The starting design is a 79-residue minibinder against the copper chaperone PCu(A)C from Thiobacillus. It lays its first helix across the target's strands, rests its second against neighbouring loops, and pairs a short strand with one of the target's own. All structures and outcomes described here are computed predictions, with no laboratory measurement behind them.

Target sequence: MRVYVLPLLAVLMFAGPAQAADVRIENAWARPTVPGQRVAGAFMDITAERDLELVAGATPAAASVELHFMRMDGERMEMRELESIRLPRGKTVSLQPGGLHAMLIGLKAPLGGGDSVPMTLTVRDGAGKRSTIGITLTVPAPRD

Starting binder sequence: DPAAMSYRDVLYDILELAYLFQKYGVPDATAIAVVDRYLEAQFRYRDISAEERAELRAIFKRALKQPSGPKSPEFDLSQ

In silico complex, binder last:
Amino acid sequence: MRVYVLPLLAVLMFAGPAQAADVRIENAWARPTVPGQRVAGAFMDITAERDLELVAGATPAAASVELHFMRMDGERMEMRELESIRLPRGKTVSLQPGGLHAMLIGLKAPLGGGDSVPMTLTVRDGAGKRSTIGITLTVPAPRD
Amino acid sequence: DPAAMSYRDVLYDILELAYLFQKYGVPDATAIAVVDRYLEAQFRYRDISAEERAELRAIFKRALKQPSGPKSPEFDLSQ
């Protein structure tokens, strides 16, 4: 007696890296540098489709990335290095001069106008799951 | 325009440079030389005067002398 067994090909429904698609980055740029300057600010607008935290950045252009906050408090300039930046669902969080921003530390080469700087951001959800987003920072040219 | 610089934008930049130069142990003479080049570059954008650049340089030099914590620096801009 022969029993014919059909091979069952299971199509794996793979929930791919959709969590990187949960975050939109716009207007990403970095300041140009002068000779001897090995740090540069990086700025962008971030919109998350769910509650997230920005917890890290990295770039091959620098030794490290720090997250910063800056503001005037009366006649005092306050600056803080942050462990994370909150990204509330549906709200655009602007990283901008004089506010929240990223700092590129230990630049490997100067940043000149017209340069493109690749950067990876790491976000974390409420369950502690991390995801990465690749972006490109544009370095603006000086105006004449 | 991200390339445009006002007096306030330049002030914020040099105060953050003072913090970072202190944090990462950049000698004061090196830090001043970098900021001099930075301020020279900025006058080309016509947003600050020569007097304002001199004021910003003096502010930077005072900021280099103020103690700052590793995580929460503050700079006093008052007289």
């Amino acid at each position: 007696m022969r029993v014919y067994v059909l091979p069952l090909l299971a199509v794996l429904m793979f929930a791919g890296p959709a969590q990187a698609a949960d975050v939109r980055i716009e207007n990403a740029w970095a300041r140009p540098t002068v000779p001897g300057q090995r740090v540069a600010g990086a700025f962008m607008d971030i919109t998350a489709e769910r509650d997230l935290e920005l917890v890290a950045g990295a770039t091959p252009a620098a030794a490290s990335v720090e997250l910063h906050f800056m503001r005037m408090d009366g006649e005092r300039m306050e600056m803080r290095e942050l462990e994370s930046i909150r990204l509330p669902r549906g709200k655009t969080v602007s990283l901008q001069p004089g506010g929240l921003h990223a700092m590129l530390i230990g630049l490997k080469a100067p940043l000149g106008g017209g340069d493109s700087v690749p950067m990876t951001l790491t976000v974390r959800d409420g369950a502690g799951k991390r995801s990465t987003i690749g972006i490109t920072l544009t370095v603006p040219a000086p105006r004449d | 325009d991200p390339a445009a610089m006002s007096y306030r934008d330049v002030l914020y930049d040099i105060l953050e440079l003072a913090y970072l130069f202190q944090k990462y142990g950049v000698p004061d003479a090196t830090a001043i030389a970098v900021v001099d080049r930075y301020l020279e570059a900025q006058f080309r954008y016509r947003d600050i005067s020569a007097e304002e650049r001199a004021e910003l340089r003096a502010i930077f030099k005072r900021a280099l002398k103020q103690p700052s914590g590793p995580k929460s620096p503050e700079f006093d801009l008052s007289q």

On the binder's first helix, Tyr12, Leu15 and Tyr19 cover a patch of target methionines, Glu16 hydrogen-bonds to target His68 and His101, and Lys23 forms salt bridges with target Glu66 and Glu81. Binder residues 71, 73, 75 and 77 make backbone hydrogen bonds along the target, from Glu81 back to Glu75. The binder's N-terminus and Tyr45 meet the target's C-terminal tail around Arg143.

## Design 1: Val34→Tyr

In the binder's second helix, Val34→Tyr has a negative predicted effect relative to the start. Valine packs against target Gly36 and Gln37, whereas tyrosine hydrogen-bonds to the backbone of target Arg38. Contacts shift elsewhere too: binder Asp9 gains a salt bridge to target Arg31, but binder Glu16 and Tyr24 lose their packing on target Met70 and Ile105. The large ring may unsettle the wider fit, and valine stays.

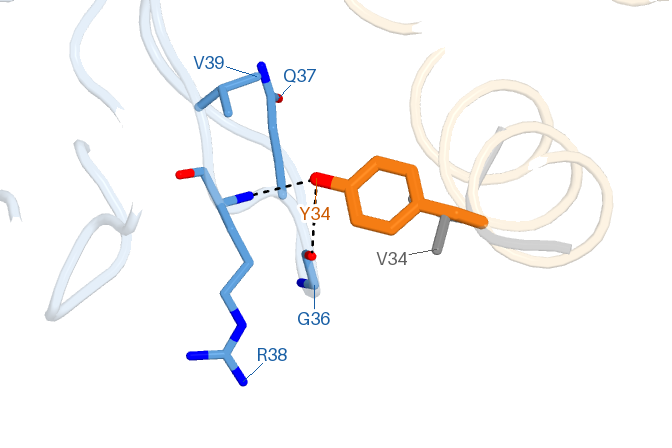
Val34→Tyr beside target Gly36, Gln37, Arg38 and Val39, with the old binder overlaid on the new pose, the old side chain gray, the new one orange and target residues blue. Dashes in these pictures mark polar contacts in a single prediction; the text goes by what most predictions agree on, which may be fewer bonds.

## Design 2: Ala3→Ser

The predicted effect of Ala3→Ser, in the binder's N-terminal loop, is neutral. Alanine rests against target Arg143, while the more polar serine finds no lasting partner. Binder Tyr45 gains contact with target Pro32 and Ala141, which may offset the loss. The start remains the best design so far.

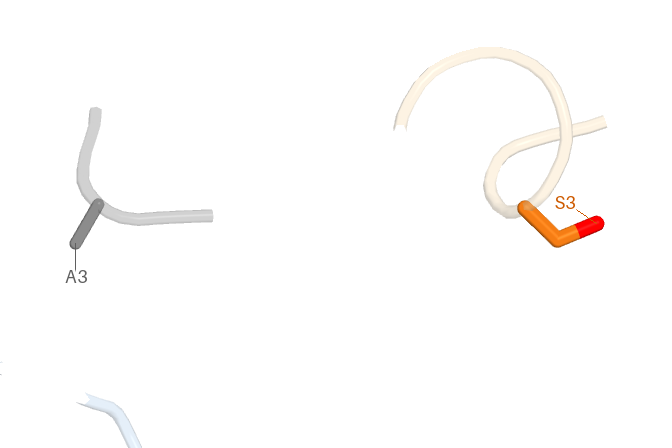
Ala3→Ser with the old binder overlaid on the new pose and no target residue near enough to draw.

## Design 3: Tyr38→Met

Tyr38→Met, in the second helix, makes little predicted difference. Tyrosine only grazes target Val34 and Gln37, and the flexible methionine settles against that valine. Binder Arg44 also gains a backbone hydrogen bond to target Arg143. The added contacts bring no clear advantage, and the change is dropped.

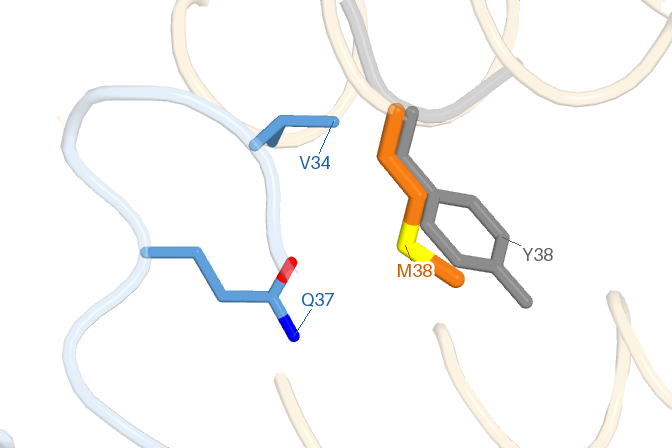
Binder Tyr38→Met next to target Val34 and Gln37.

## Design 4: Ala4→Val and Tyr19→Trp

Together, Ala4→Val in the N-terminal loop and Tyr19→Trp in the first helix have a positive predicted effect. Binder position 4 only brushes target Arg143 with either side chain. At position 19, tyrosine lies against target Met79, while tryptophan also reaches target His68, Arg80 and Glu81. Nearby, binder Leu20 trades target Ile105 for His68.

Tryptophan's fused rings offer a broader surface for covering the target's strands, making it the likelier contributor, though neither change is tested alone. Both carry forward in the new best design so far.

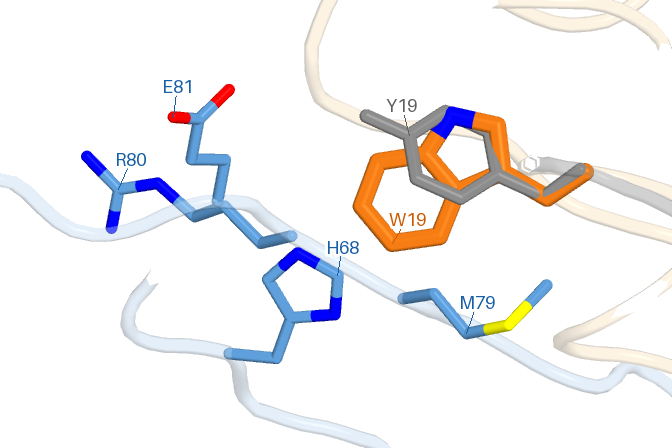
Tyr19→Trp among target His68, Met79, Arg80 and Glu81.

## Design 5: Pro73→Ala

With Pro73→Ala in the binder's strand, the predicted effect is positive. Alanine keeps the backbone hydrogen bond to target Met79 but gives up proline's packing against it, and binder Ser72 now touches target Arg80. Proline's ring restricts the backbone and often suits strands poorly, so removing it may let the two strands pair more comfortably. This becomes the best design so far.

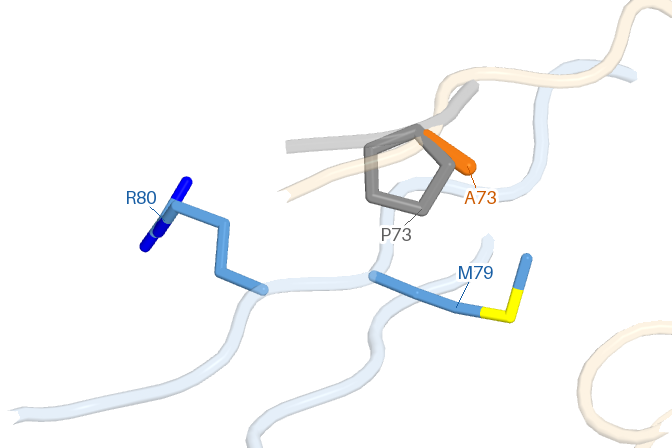
Pro73→Ala alongside target Met79 and Arg80.

## Design 6: Tyr12→Leu and Tyr38→Phe

Pairing Tyr12→Leu in the first helix with Tyr38→Phe in the second is neutral in the prediction. Leucine holds on to target Met70 and Met77 but no longer reaches Met72 or Gly98, while binder Glu16 picks up target Met70. Phenylalanine, like tyrosine, only skims target Val34 and Gln37. Partial cover of the methionine patch may be enough. Neither change is kept.

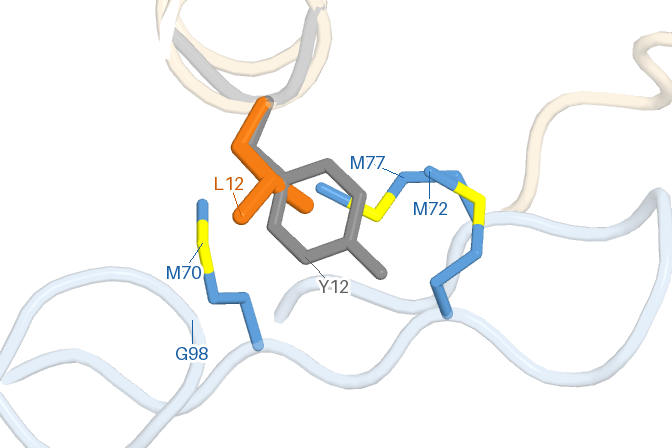
Tyr12→Leu with target Met70, Met72, Met77 and Gly98.

## Design 7: Arg46→Trp

Arg46→Trp, in the loop after the second helix, leaves the prediction about where it was. Arginine makes only glancing contact with target Arg143, and tryptophan makes no steady contact at all. A large ring probably offers little without a surface to lie on, and arginine stays.

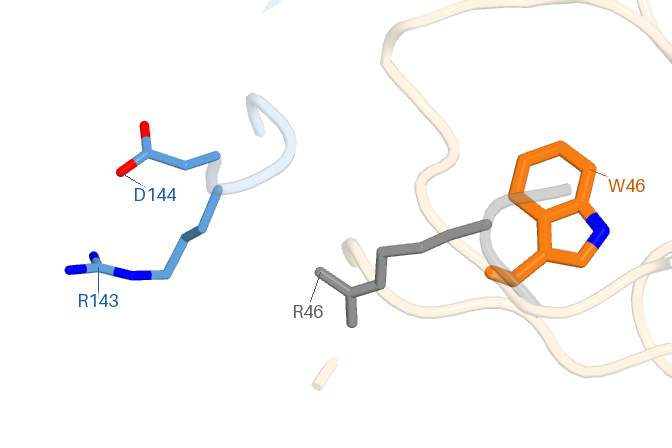
Arg46→Trp near target Arg143 and Asp144.

## Design 8: Leu17→Met

A neutral predicted effect follows from Leu17→Met in the first helix. Leucine sits at the fringe of target Gln37 and Val39, and the longer methionine packs against Gln37. Binder Arg44 gains contacts with the target's tail, while binder Arg37 loses its packing on target Pro35. These shifts may balance out, and leucine is retained.

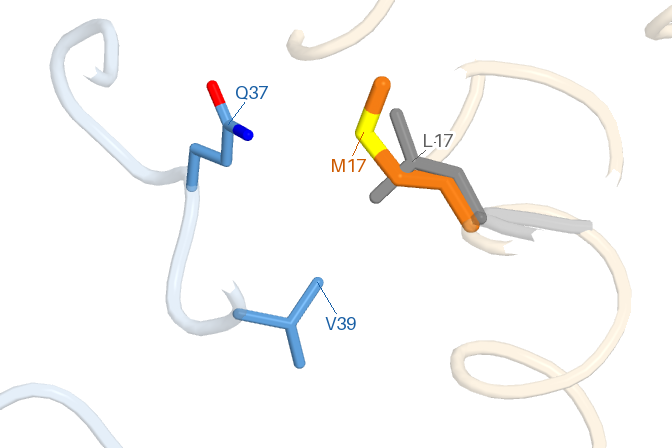
Leu17→Met beside target Gln37 and Val39.

## Design 9: Glu74→Arg

Reversing a charge on the binder's strand with Glu74→Arg has no clear predicted effect. Both side chains lie against target Arg76, and arginine adds a salt bridge to target Glu78. That attraction may be offset by placing two positive side chains together. The change is set aside.

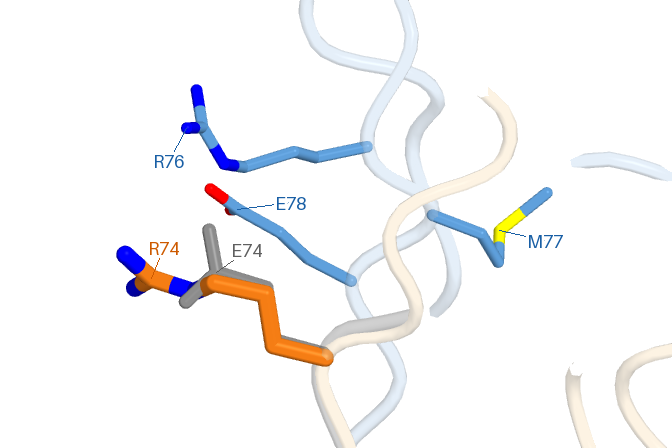
Glu74→Arg opposite target Arg76, Met77 and Glu78.

## Design 10: Tyr12→Gln

For Tyr12→Gln in the first helix, the predicted effect is neutral. Glutamine still touches target Met70, Met72 and Met77, losing only Gly98, and binder Arg8 and Leu11 gain contacts with target Met72. These neighbours may compensate for the missing ring. The best design so far keeps tyrosine.

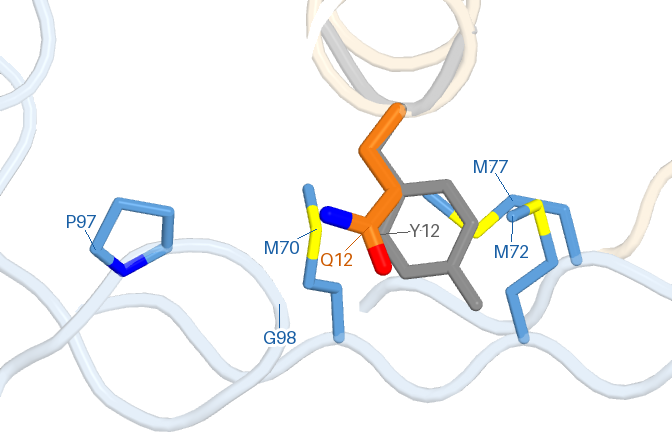
Tyr12→Gln with target Met70, Met72, Met77, Pro97 and Gly98.

## Design 11: Asp76→Leu

Asp76→Leu, on the binder's strand, comes out level with the best design so far. Aspartate hardly reaches target Glu75 and Arg76, whereas leucine packs against Arg76, whose long side chain offers some nonpolar surface. Binder Ser78 loses its contact with target Glu75, however, perhaps cancelling any benefit. Aspartate stays.

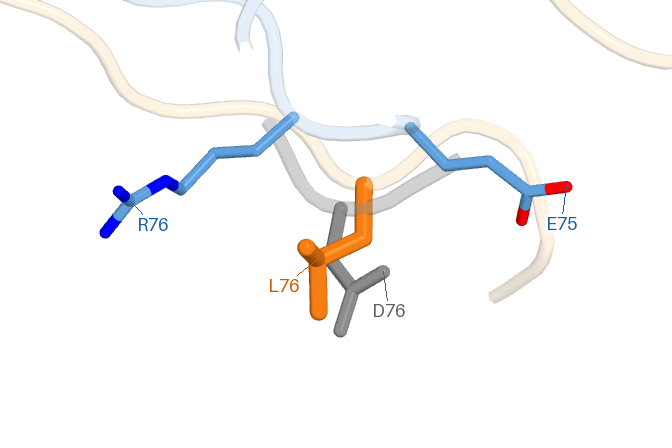
Asp76→Leu next to target Glu75 and Arg76.

## Design 12: Tyr12→Phe and Val34→Ile

Two conservative helix changes, Tyr12→Phe and Val34→Ile, are jointly neutral in the prediction. Phenylalanine preserves tyrosine's contacts with target Met70, Met72, Met77 and Gly98, suggesting that the hydroxyl matters little. Isoleucine meets target Gly36 and Gln37 just as valine does. Neither change carries forward.

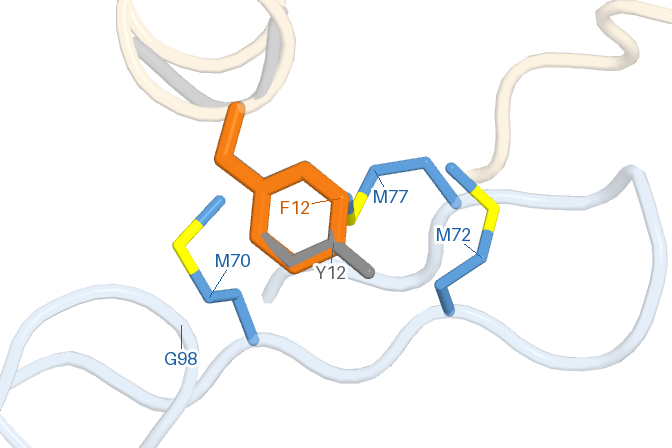
Tyr12→Phe against target Met70, Met72, Met77 and Gly98.

## Design 13: Asp47→His

Asp47→His, in the loop after the second helix, has a positive predicted effect. Aspartate has no stable partner, but histidine hydrogen-bonds to the backbone of target Arg143. Binder Ala3 gains a backbone hydrogen bond to the same residue, and binder Arg46 now packs against target Asp144 and forms a salt bridge with it.

Removing a negative charge may let the acidic end of the target's tail come closer, where several binder residues can hold it. This design becomes the best so far.

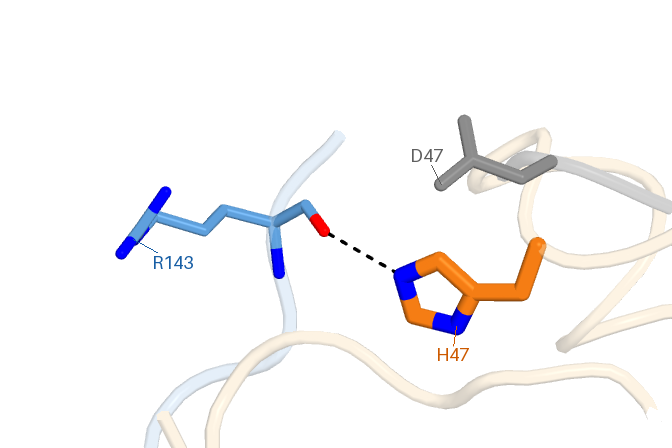
Asp47→His beside target Arg143.

## Design 14: Glu16→Lys

In the middle of the first helix, Glu16→Lys is predicted to be neutral. Lysine reproduces glutamate's hydrogen bonds to target His68 and His101, and its packing on target Met70, Met79, His101 and Met103. Histidine can donate or accept a hydrogen bond, so reach and a polar tip may matter more here than the sign of the charge. Glutamate is retained.

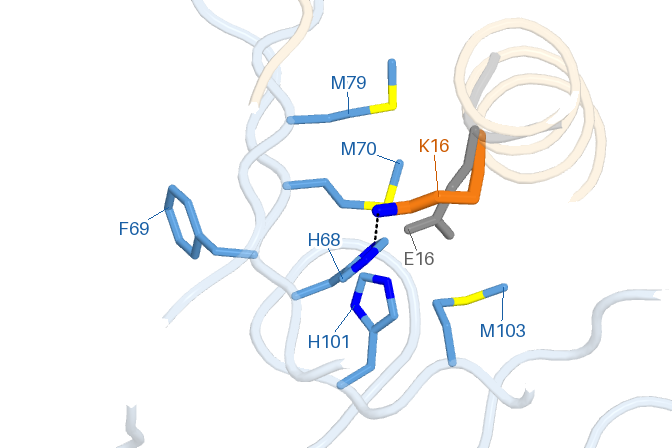
Glu16→Lys among target His68, Phe69, Met70, Met79, His101 and Met103.

## Design 15: Ser78→Lys

The prediction hardly moves with Ser78→Lys, near the binder's C-terminus. Both residues rest against target Glu75, and lysine forms no salt bridge despite its complementary charge. A chain end may be too mobile to hold such a pair, and serine stays.

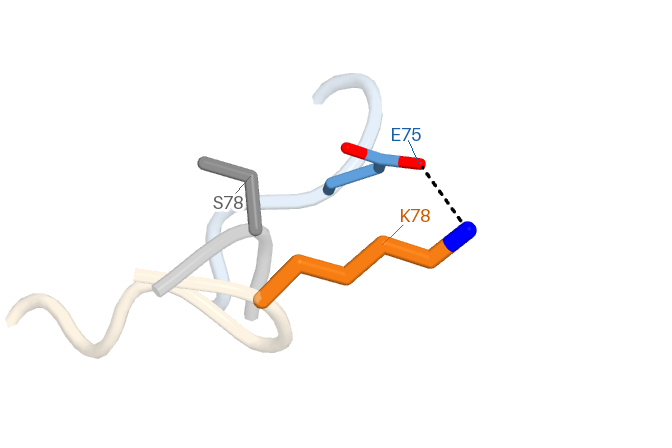
Ser78→Lys next to target Glu75.

## Design 16: Ala3→Gly

Trimming the N-terminal loop's side chain with Ala3→Gly has a neutral predicted effect. Glycine loses alanine's packing against target Arg143 but keeps the backbone hydrogen bond to it. As with serine earlier, that packing appears dispensable. The change is not adopted.

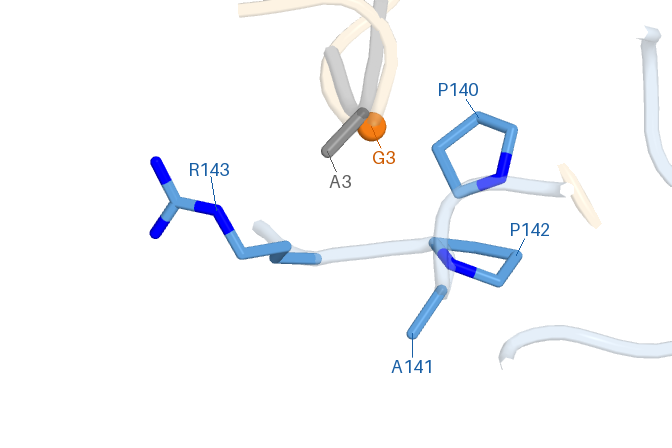
Ala3→Gly near target Pro140, Ala141, Pro142 and Arg143.

## Design 17: His47→Phe

The loop change His47→Phe produces no clear predicted gain or loss. The hydrogen bond to target Arg143 gives way to packing on Pro142 and Arg143, while binder Val4 and Tyr45 lose contact with that arginine. Histidine's hydrogen bond thus seems replaceable, and its advantage over aspartate may come from having a ring or lacking the negative charge. Histidine stays.

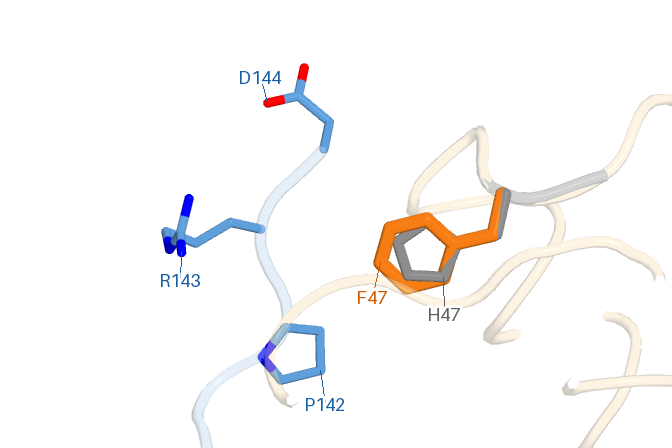
His47→Phe with target Pro142, Arg143 and Asp144.

## Design 18: Val34→Ile and Ala73→Phe

Combining Val34→Ile in the second helix with Ala73→Phe in the strand gives a neutral predicted effect. Isoleucine again keeps the contacts with target Gly36 and Gln37. Phenylalanine retains the backbone bond to target Met79 and adds packing there, but binder Ser72, Glu74 and Phe75 lose theirs on target Arg80, Arg76 and Met79, respectively. The ring may gain its place at its neighbours' expense. Neither change is kept.

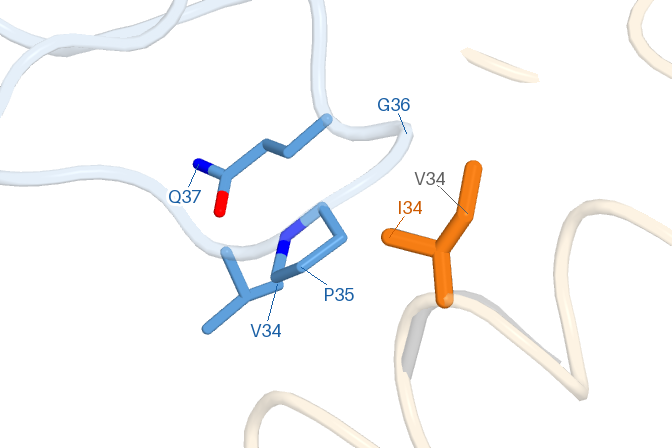
Binder Val34→Ile beside target Val34, Pro35, Gly36 and Gln37.

## Design 19: Tyr38→Ile

The predicted effect of Tyr38→Ile, in the second helix, is neutral. Isoleucine packs against target Val34, which tyrosine only brushes. As with methionine, closer contact at this edge seems to add little, and tyrosine remains.

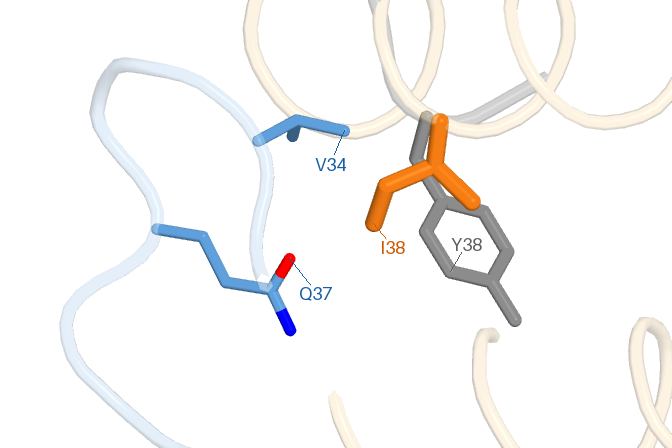
Binder Tyr38→Ile next to target Val34 and Gln37.

## The best design and what the target favors

Design 13 is the best overall, carrying Ala4→Val, Tyr19→Trp, Asp47→His and Pro73→Ala. Relative to the start, their combined predicted effect is large and positive, and the interface is modelled with confidence.

Final binder sequence: DPAVMSYRDVLYDILELAWLFQKYGVPDATAIAVVDRYLEAQFRYRHISAEERAELRAIFKRALKQPSGPKSAEFDLSQ

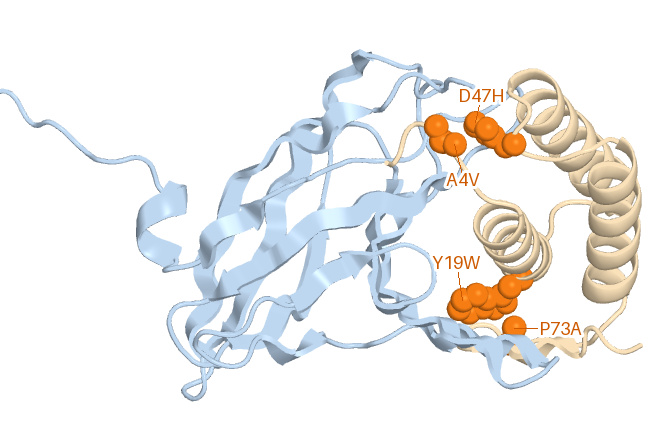
The whole final complex, with the target pale blue, the binder pale orange and the side chains that differ from the start as orange spheres.

The predictions favor a first helix that covers the target's methionines and histidines. A broad aromatic side chain appears to suit binder position 19, although tryptophan is tested only alongside Val4. Position 16 takes a long side chain with a hydrogen-bonding tip, of either charge. Position 12 accepts aromatic, aliphatic or amide side chains, all of which reach target Met70 and Met77. Binder Leu15 and Leu20 add nonpolar packing, with Asp13, Lys23 and Tyr24 supplying polar contacts, though these positions are never varied.

Along the binder's strand, the predictions favor backbone pairing with target Met77 and Met79, with alanine preferred to proline at position 73. At the target's tail, they favor histidine or phenylalanine at binder position 47, next to an Arg46 that can pair with target Asp144. Binder position 34 suits a compact branched residue such as valine or isoleucine.

The choices to avoid, by these predictions, are tyrosine at binder position 34, aspartate at 47 and proline at 73. Extra contacts at positions 17, 38, 74 and 76 bring no clear gain in predicted binding, so each new contact is best weighed against what happens across the rest of the interface.